# Designing a minibinder for a Methanosarcinaceae pathogenicity locus protein

The target is a Methanosarcinaceae protein annotated as "pathogenicity locus", or possibly one domain of it: MSGSKKEETLKELMQMPGFGKKSAEQLWDLGIRSISELKERDPELMYLELIDLRGRHIDRCVLYGFREAVYYASHKNPEPDLLKWWNWSDKNMEKKKNEKK

Its site combines helices and loops, with neighbouring tryptophans, a cysteine, a valine and several charged side chains. All structures and outcomes described here are a model's predictions and have not been verified by measurement.

The binder starts as this 89-residue sequence: SEEELLAEMLRRLERVLAGDRNIRRRSGEVFRKLAGLVTYFVDNGSRDEIPDFLQFLRQELRADGVSSRNIDRLIRITRRDLEEIFRNR

A model of the two together, with the target as the first chain:
């Protein structure tokens, strides 16, 4: 059961721009089973959970991808520039906060 | 192989950063960050995205304090080697 379900889930998750098989498997390992489930997740906590699950350092770019994924799941008409994972860097997150002020 | 091309690119980037007098002892830290960004882009990016990604890298390297001369060198190396990696796909 899990093998076929996993493949279907990975295909769905890989629809998100910038999400390849490795990135989709990370979401699977975190218990994510559909894009819609990301709406309620906190990408910072997802990153910490992945570090804990793997027991080792995970490159911070994975967090940037998680930020993008949660944004993608939460918006019907996402801004194209926000579908580029590098725009979710810590520096760019600070820019977004300042622009809303 | 793509893995070998990536490894050679990362070695070139490391050598440039190791010689940057502005960051000195921090060169290892800056390199590990750059290596992570480039590796993640190879895994998840596309050839059409290279110019926008390089602009992002330039901004990050400037924020890390890398000299303007070496930023230019790093960007040229990264552009050339990413183009080769994606061409071979």
């Amino acid at each position: 059961m899990s093998g076929s379900k996993k493949e279907e889930t990975l295909k769905e998750l890989m629809q998100m721009p910038g999400f390849g098989k490795k990135s989709a498997e990370q979401l699977w390992d975190l218990g994510i089973r559909s894009i819609s489930e990301l709406k309620e997740r906190d990408p910072e906590l997802m990153y910490l959970e992945l570090i804990d699950l793997r027991g080792r350092h995970i490159d911070r770019c994975v967090l940037y991808g998680f930020r993008e994924a949660v944004y993608y799941a939460s918006h019907k008409n996402p801004e194209p520039d926000l579908l580029k994972w590098w725009n979710w860097s810590d520096k760019n997150m600070e820019k977004k906060k300042n622009e809303k002020k | 192989s793509e893995e070998e091309l990536l490894a050679e690119m990362l070695r070139r980037l490391e050598r440039v950063l190791a010689g940057d007098r502005n960051i000195r002892r921090r060169s290892g830290e800056v390199f590990r960050k750059l290596a992570g960004l480039v590796t993640y882009f190879v895994d998840n990016g596309s050839r059409d995205e290279i110019p926008d990604f390089l602009q992002f890298l330039r901004q990050e390297l400037r924020a890390d304090g890398v000299s303007s001369r070496n930023i230019d060198r790093l960007i040229r190396i990264t552009r050339r080697d990413l183009e080769e990696i994606f061409r071979n796909r």

From the binder's second helix, Leu37 and Tyr40 lie against target Cys61 and Trp85, while Asp43 pairs with target Lys22. Binder Phe41 and the third helix face target Trp85 and Trp86. Each step is compared with the baseline, the best design so far. Changes are always in the binder.

1. Would Phe53→Val likely compromise the binder's hold on the target? Unlikely; the predicted hold stays about the same. Phenylalanine rests against target Trp85 and Trp86, which the smaller valine only grazes. A large ring therefore seems dispensable at this third-helix position, though the baseline stays as it is.

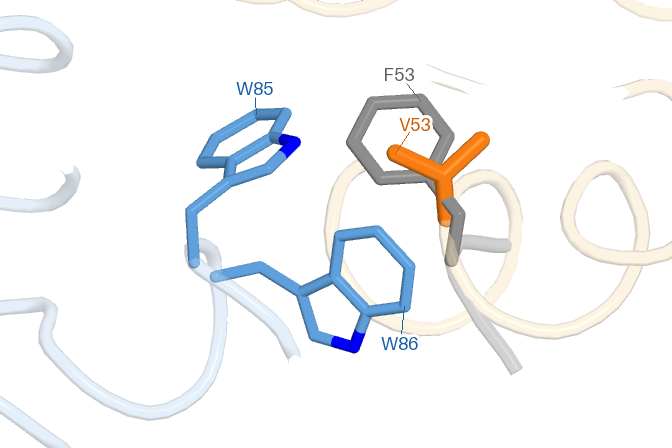
Phe53→Val beside target Trp85 and Trp86, with the old side chain gray, the new one orange and target residues blue. The close-ups each come from a single predicted structure, whose polar contacts are dashed; a bond that most other predictions lack is treated as absent in the text.

2. What is the call on Asp43→Gln/Phe53→Met: keep, cut or indifferent? Cut; predicted binding worsens. Methionine preserves the packing against target Trp85 and Trp86, but neutral glutamine gives up the salt bridge to target Lys22. The lost charge pair is a plausible cause, although it is not tested alone.

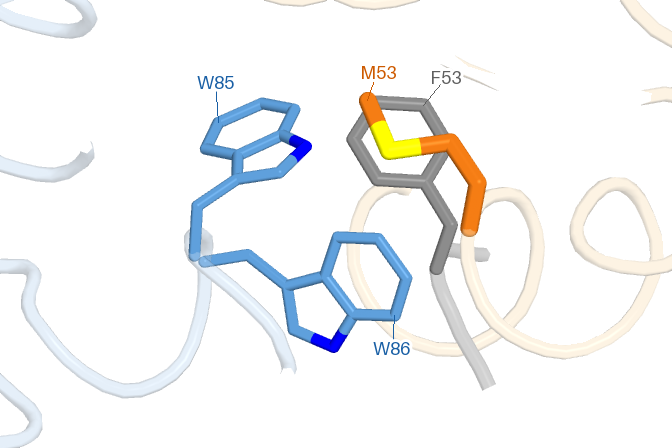
Phe53→Met beside target Trp85 and Trp86.

3. Could you say whether the binder attaches better after Ala63→Ser? Yes, it is predicted to attach better. Alanine, in the third helix, has no lasting contact with the target. Serine adds a hydroxyl that hydrogen-bonds to target Lys91, which probably explains the gain. Ser63 enters the baseline.

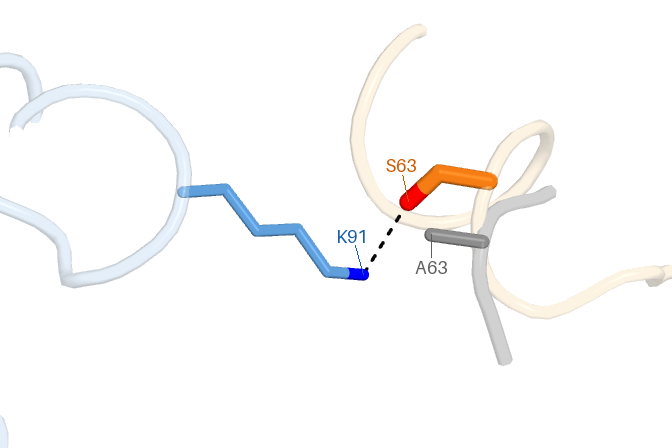
Ala63→Ser with target Lys91.

4. What does Leu37→Glu/Asp52→Glu do to binding? It enhances predicted binding, and both changes carry forward. Binder residue 37 stays against target Cys61 but leaves Trp85. The longer Glu52 retains aspartate's salt bridge to target Lys84, adds packing against Lys84 and Trp86, and hydrogen-bonds to Trp86, despite nearing the target's negative Asp81. Binder Phe56 also gains contact with target Trp85. Glutamate's reach at 52 may help, but the pair shares the credit.

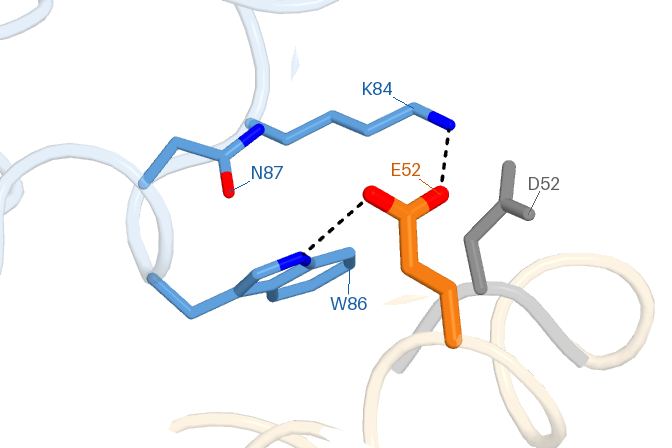
Asp52→Glu with target Lys84, Trp86 and Asn87.

5. Would Glu37→His/Gln59→Lys likely weaken the hold? Yes, a weaker hold is expected. Histidine stays against target Cys61 and adds hydrogen bonding to target Asp59. Binder Lys59 brushes target Lys91, where glutamine had no steady partner. Meanwhile, binder Phe53 loses target Trp86, and binder Phe56 loses target Trp85. Poorer packing, or repulsion between lysines, may outweigh the new hydrogen bonding.

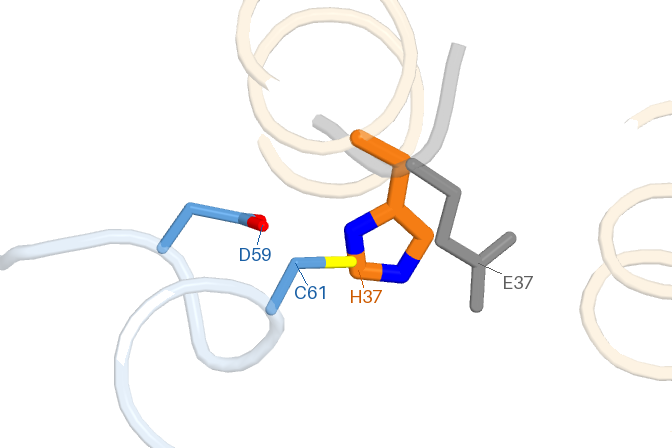
Glu37→His with target Asp59 and Cys61.

6. Keep, cut or indifferent: which suits Glu49→Phe/Phe56→Tyr? Cut; modelled binding worsens greatly. Phe49 lies against target Trp86, as glutamate did, and also meets Lys84. Tyr56 retains target Trp86 but loses Trp85 and Ser89. Either the reduced packing or the removal of an acid near the target's lysine could be responsible.

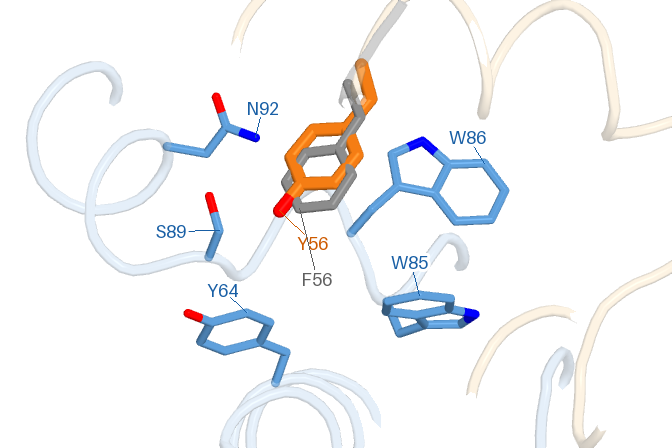
Phe56→Tyr among target Tyr64, Trp85, Trp86, Ser89 and Asn92.

7. Does the binder attach better after Phe56→Leu/Glu60→Tyr? No, it is predicted to attach far less well. Leucine keeps target Trp86 but lacks the ring's contacts with Trp85 and Ser89. Tyr60 skims target Trp86 and Ser89, whereas glutamate skimmed Ser89 and Lys91. Target Trp85 also loses binder Phe53 while gaining binder Asn44. Leucine may be too small for this surface, though either change could contribute.

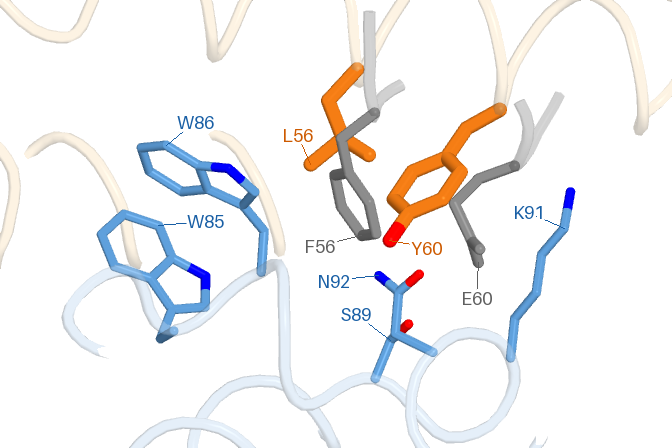
Phe56→Leu/Glu60→Tyr among target Trp85, Trp86, Ser89, Lys91 and Asn92.

8. How does Glu52→Asp/Glu60→Pro affect binding? It severely impairs computed binding. Aspartate holds the salt bridge to target Lys84 but no longer reaches Trp86, and binder Phe56 slips off target Trp85. Proline loses Glu60's light contacts with target Ser89 and Lys91. Lacking a backbone amide hydrogen, it may also distort the third helix.

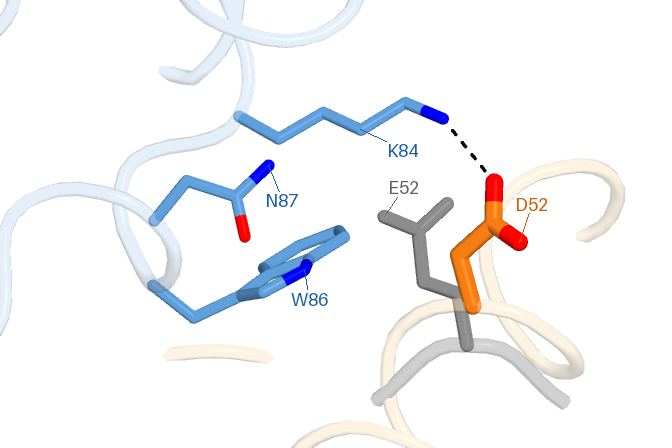
Glu52→Asp with target Lys84, Trp86 and Asn87.

9. Is Arg32→Ile/Ser63→Asn likely to compromise the hold? Yes, the predicted hold loosens. In the binder's second helix, residue 32 only grazes target Asp59 before and after. Ser63 has just a faint contact with target Lys91 in this baseline, as does its replacement. The contacts do not explain the loss.

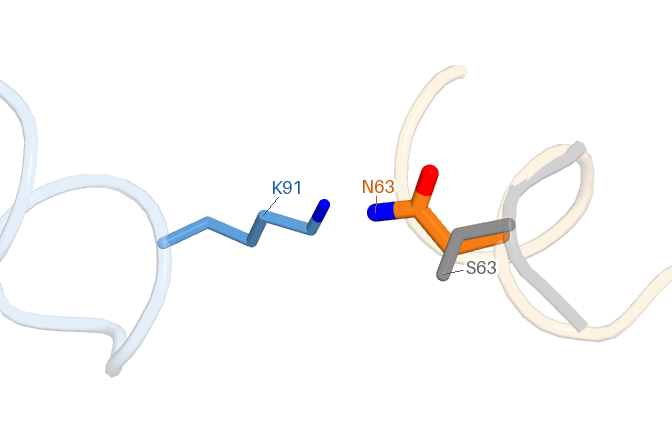
Ser63→Asn with target Lys91.

10. What is the verdict on Phe41→Asn/Phe56→Ile: keep, cut or indifferent? Cut; binding is expected to worsen. Small, polar Asn41 hardly reaches target Trp85 and Trp86, where phenylalanine rested, and Ile56 retains only Trp86. Binder Glu37 gains target Trp85, while binder Glu49 trades target Trp86 for a salt bridge to Lys84. These adjustments apparently cannot make up for the missing aromatic rings.

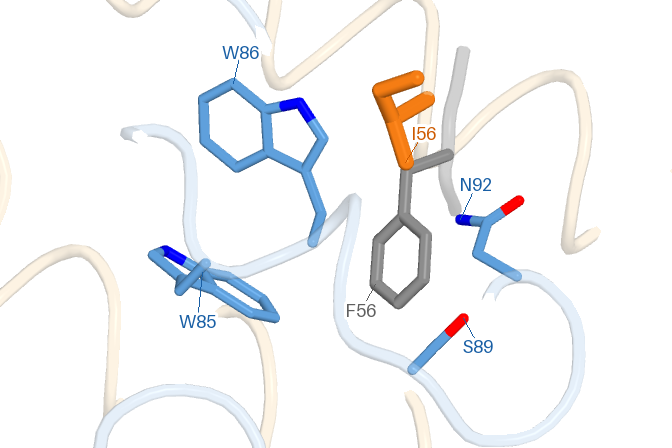
Phe56→Ile among target Trp85, Trp86, Ser89 and Asn92.

11. Could you say whether Glu52→Asn makes the binder attach better? No, predicted attachment is much poorer. Asparagine still leans on target Trp86 but loses the hydrogen bond to it, along with the salt bridge and packing at Lys84. This lone change suggests that glutamate's charge and reach outweigh any repulsion from target Asp81.

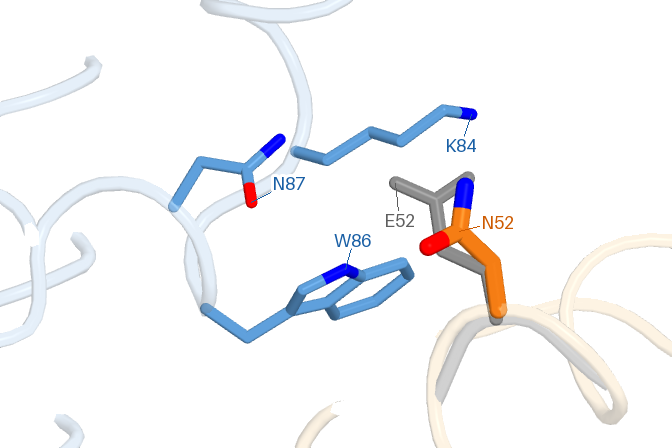
Glu52→Asn with target Lys84, Trp86 and Asn87.

12. What does Phe53→Leu/Gln59→Ser do to binding? It enhances modelled binding, and both changes join the baseline. Leucine keeps target Trp85 while releasing Trp86, and binder Glu52 loses its packing against target Lys84 but retains the salt bridge. Ser59 hydrogen-bonds to target Lys91, which glutamine did not engage. That bond may drive the gain, although neither change is isolated.

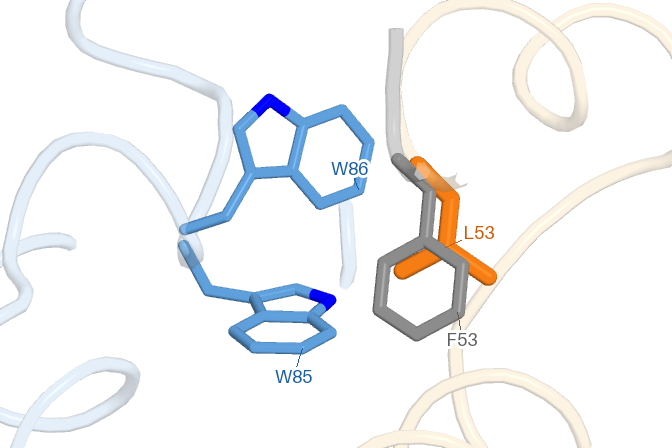
Phe53→Leu beside target Trp85 and Trp86.

13. Would Phe56→Asn likely compromise the hold? Yes, the predicted hold weakens sharply. Asparagine keeps target Trp86 but loses Trp85 and Ser89, and binder Leu53 also leaves target Trp85. New packing by binder Glu37 and Glu52, against target Trp85 and Lys84 respectively, does not compensate. A small amide probably cannot span the tryptophans as a ring can.

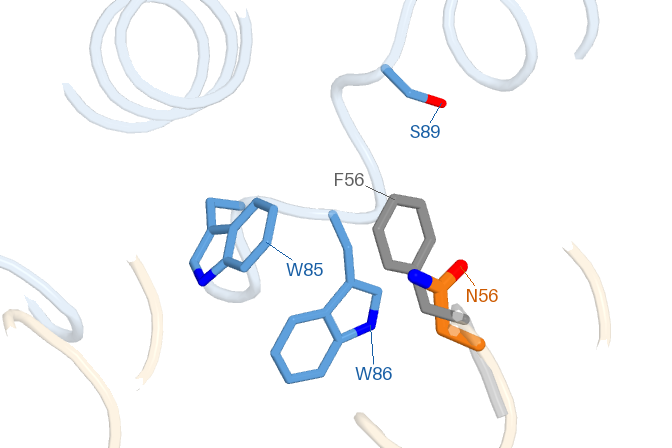
Phe56→Asn with target Trp85, Trp86 and Ser89.

14. Keep, cut or indifferent for Glu37→Met/Glu52→Asp? Cut; computed binding worsens. Methionine keeps target Cys61 and adds Trp85. Aspartate still meets target Trp86 and avoids Asp81, but loses the salt bridge to Lys84. The shorter acid is the likelier culprit, though methionine's effect cannot be separated from it.

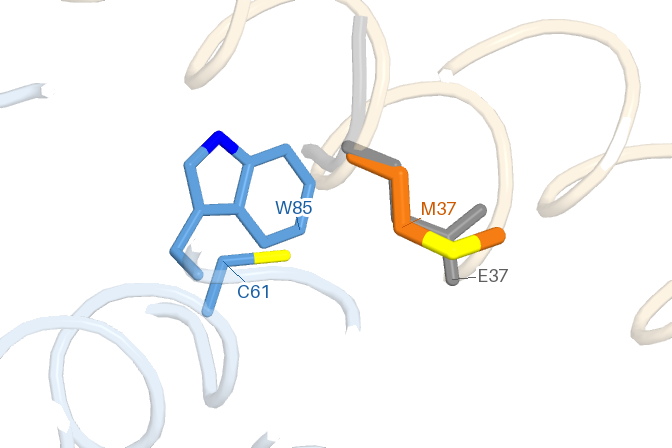
Glu37→Met with target Cys61 and Trp85.

15. After Ser59→Asn/Glu60→Ala, does the binder attach better than before? No, it is expected to attach much less well. Serine's hydrogen bond and glutamate's glancing contact with target Lys91 both disappear, and neither replacement finds a steady partner. Binder Phe56 also loses target Trp85. Polar partners for the lysine may help seat this stretch of helix.

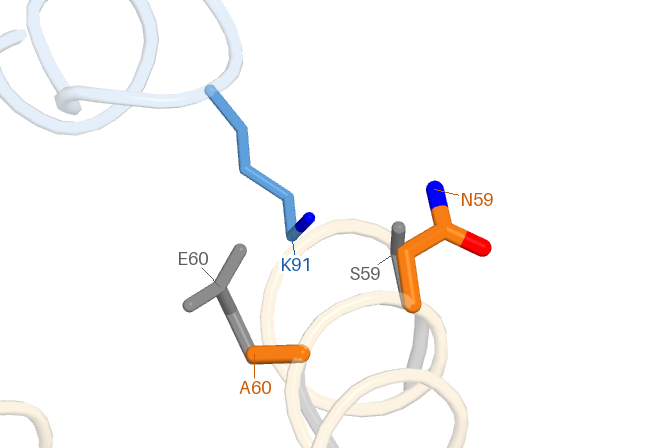
Ser59→Asn/Glu60→Ala with target Lys91.

16. What effect does Arg32→Lys/Phe56→Tyr have on binding? It leaves predicted binding about unchanged, so the baseline stands. Lys32 brushes target Asp59 as arginine did. Tyr56 loses target Ser89 but keeps Trp85 and Trp86, and binder Glu37 gains target Trp85. Tyrosine seems tolerable when it spans both tryptophans, which it fails to do in step 6.

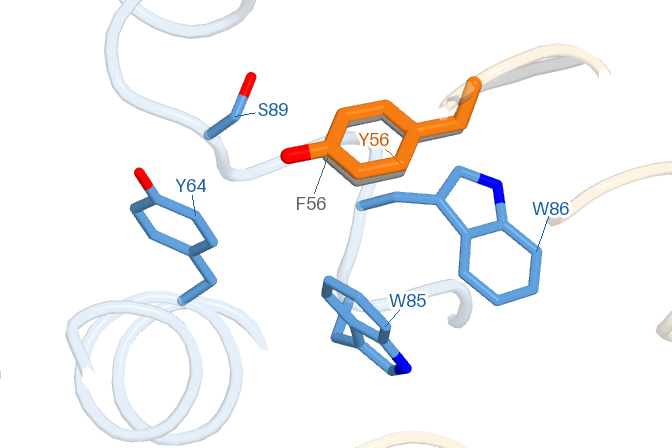
Phe56→Tyr among target Tyr64, Trp85, Trp86 and Ser89.

The best design overall comes from step 12 and carries Leu37→Glu/Asp52→Glu/Phe53→Leu/Gln59→Ser/Ala63→Ser. It is predicted to bind far better than the starting design, with a confidently modelled interface.

Its sequence is: SEEELLAEMLRRLERVLAGDRNIRRRSGEVFRKLAGEVTYFVDNGSRDEIPELLQFLRSELRSDGVSSRNIDRLIRITRRDLEEIFRNR

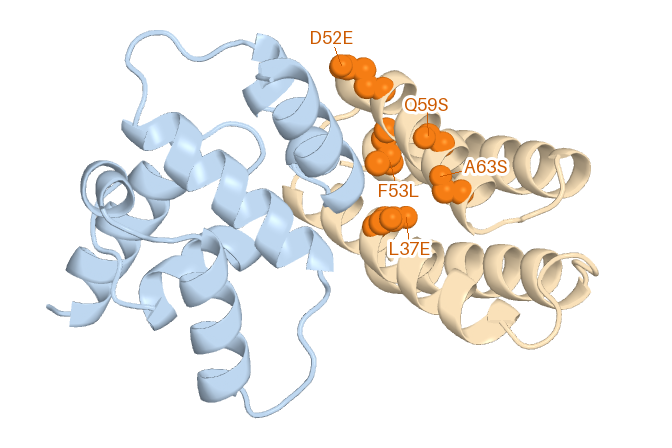
The final complex, with the target pale blue, the binder pale orange and side chains that differ from the start as orange spheres.

The predictions favor a binder that covers target Trp85 and Trp86 and offers polar partners to the surrounding lysines. At binder position 56, they prefer an aromatic ring spanning both tryptophans, supported by Phe41, while position 53 accepts a smaller hydrophobic side chain. At 52, they favor glutamate, long enough to reach target Lys84 and Trp86 together. Binder serines at 59 and 63 suit target Lys91, with binder Glu60 alongside.

The favored design also places binder Glu37 and Tyr40 against target Cys61, Asp43 by target Lys22, and Glu49 against target Trp86. Binder Asn44 hydrogen-bonds to target Ser23 and the backbone of target Gly20, though neither Asn44 nor Tyr40 is varied.

The clearest thing to avoid is asparagine at binder position 52 or 56. With less certainty, because these changes come paired with others, the predictions also disfavor aliphatic residues at 56, aspartate at 52, and replacing Phe41, Asp43, Glu49 or Glu60.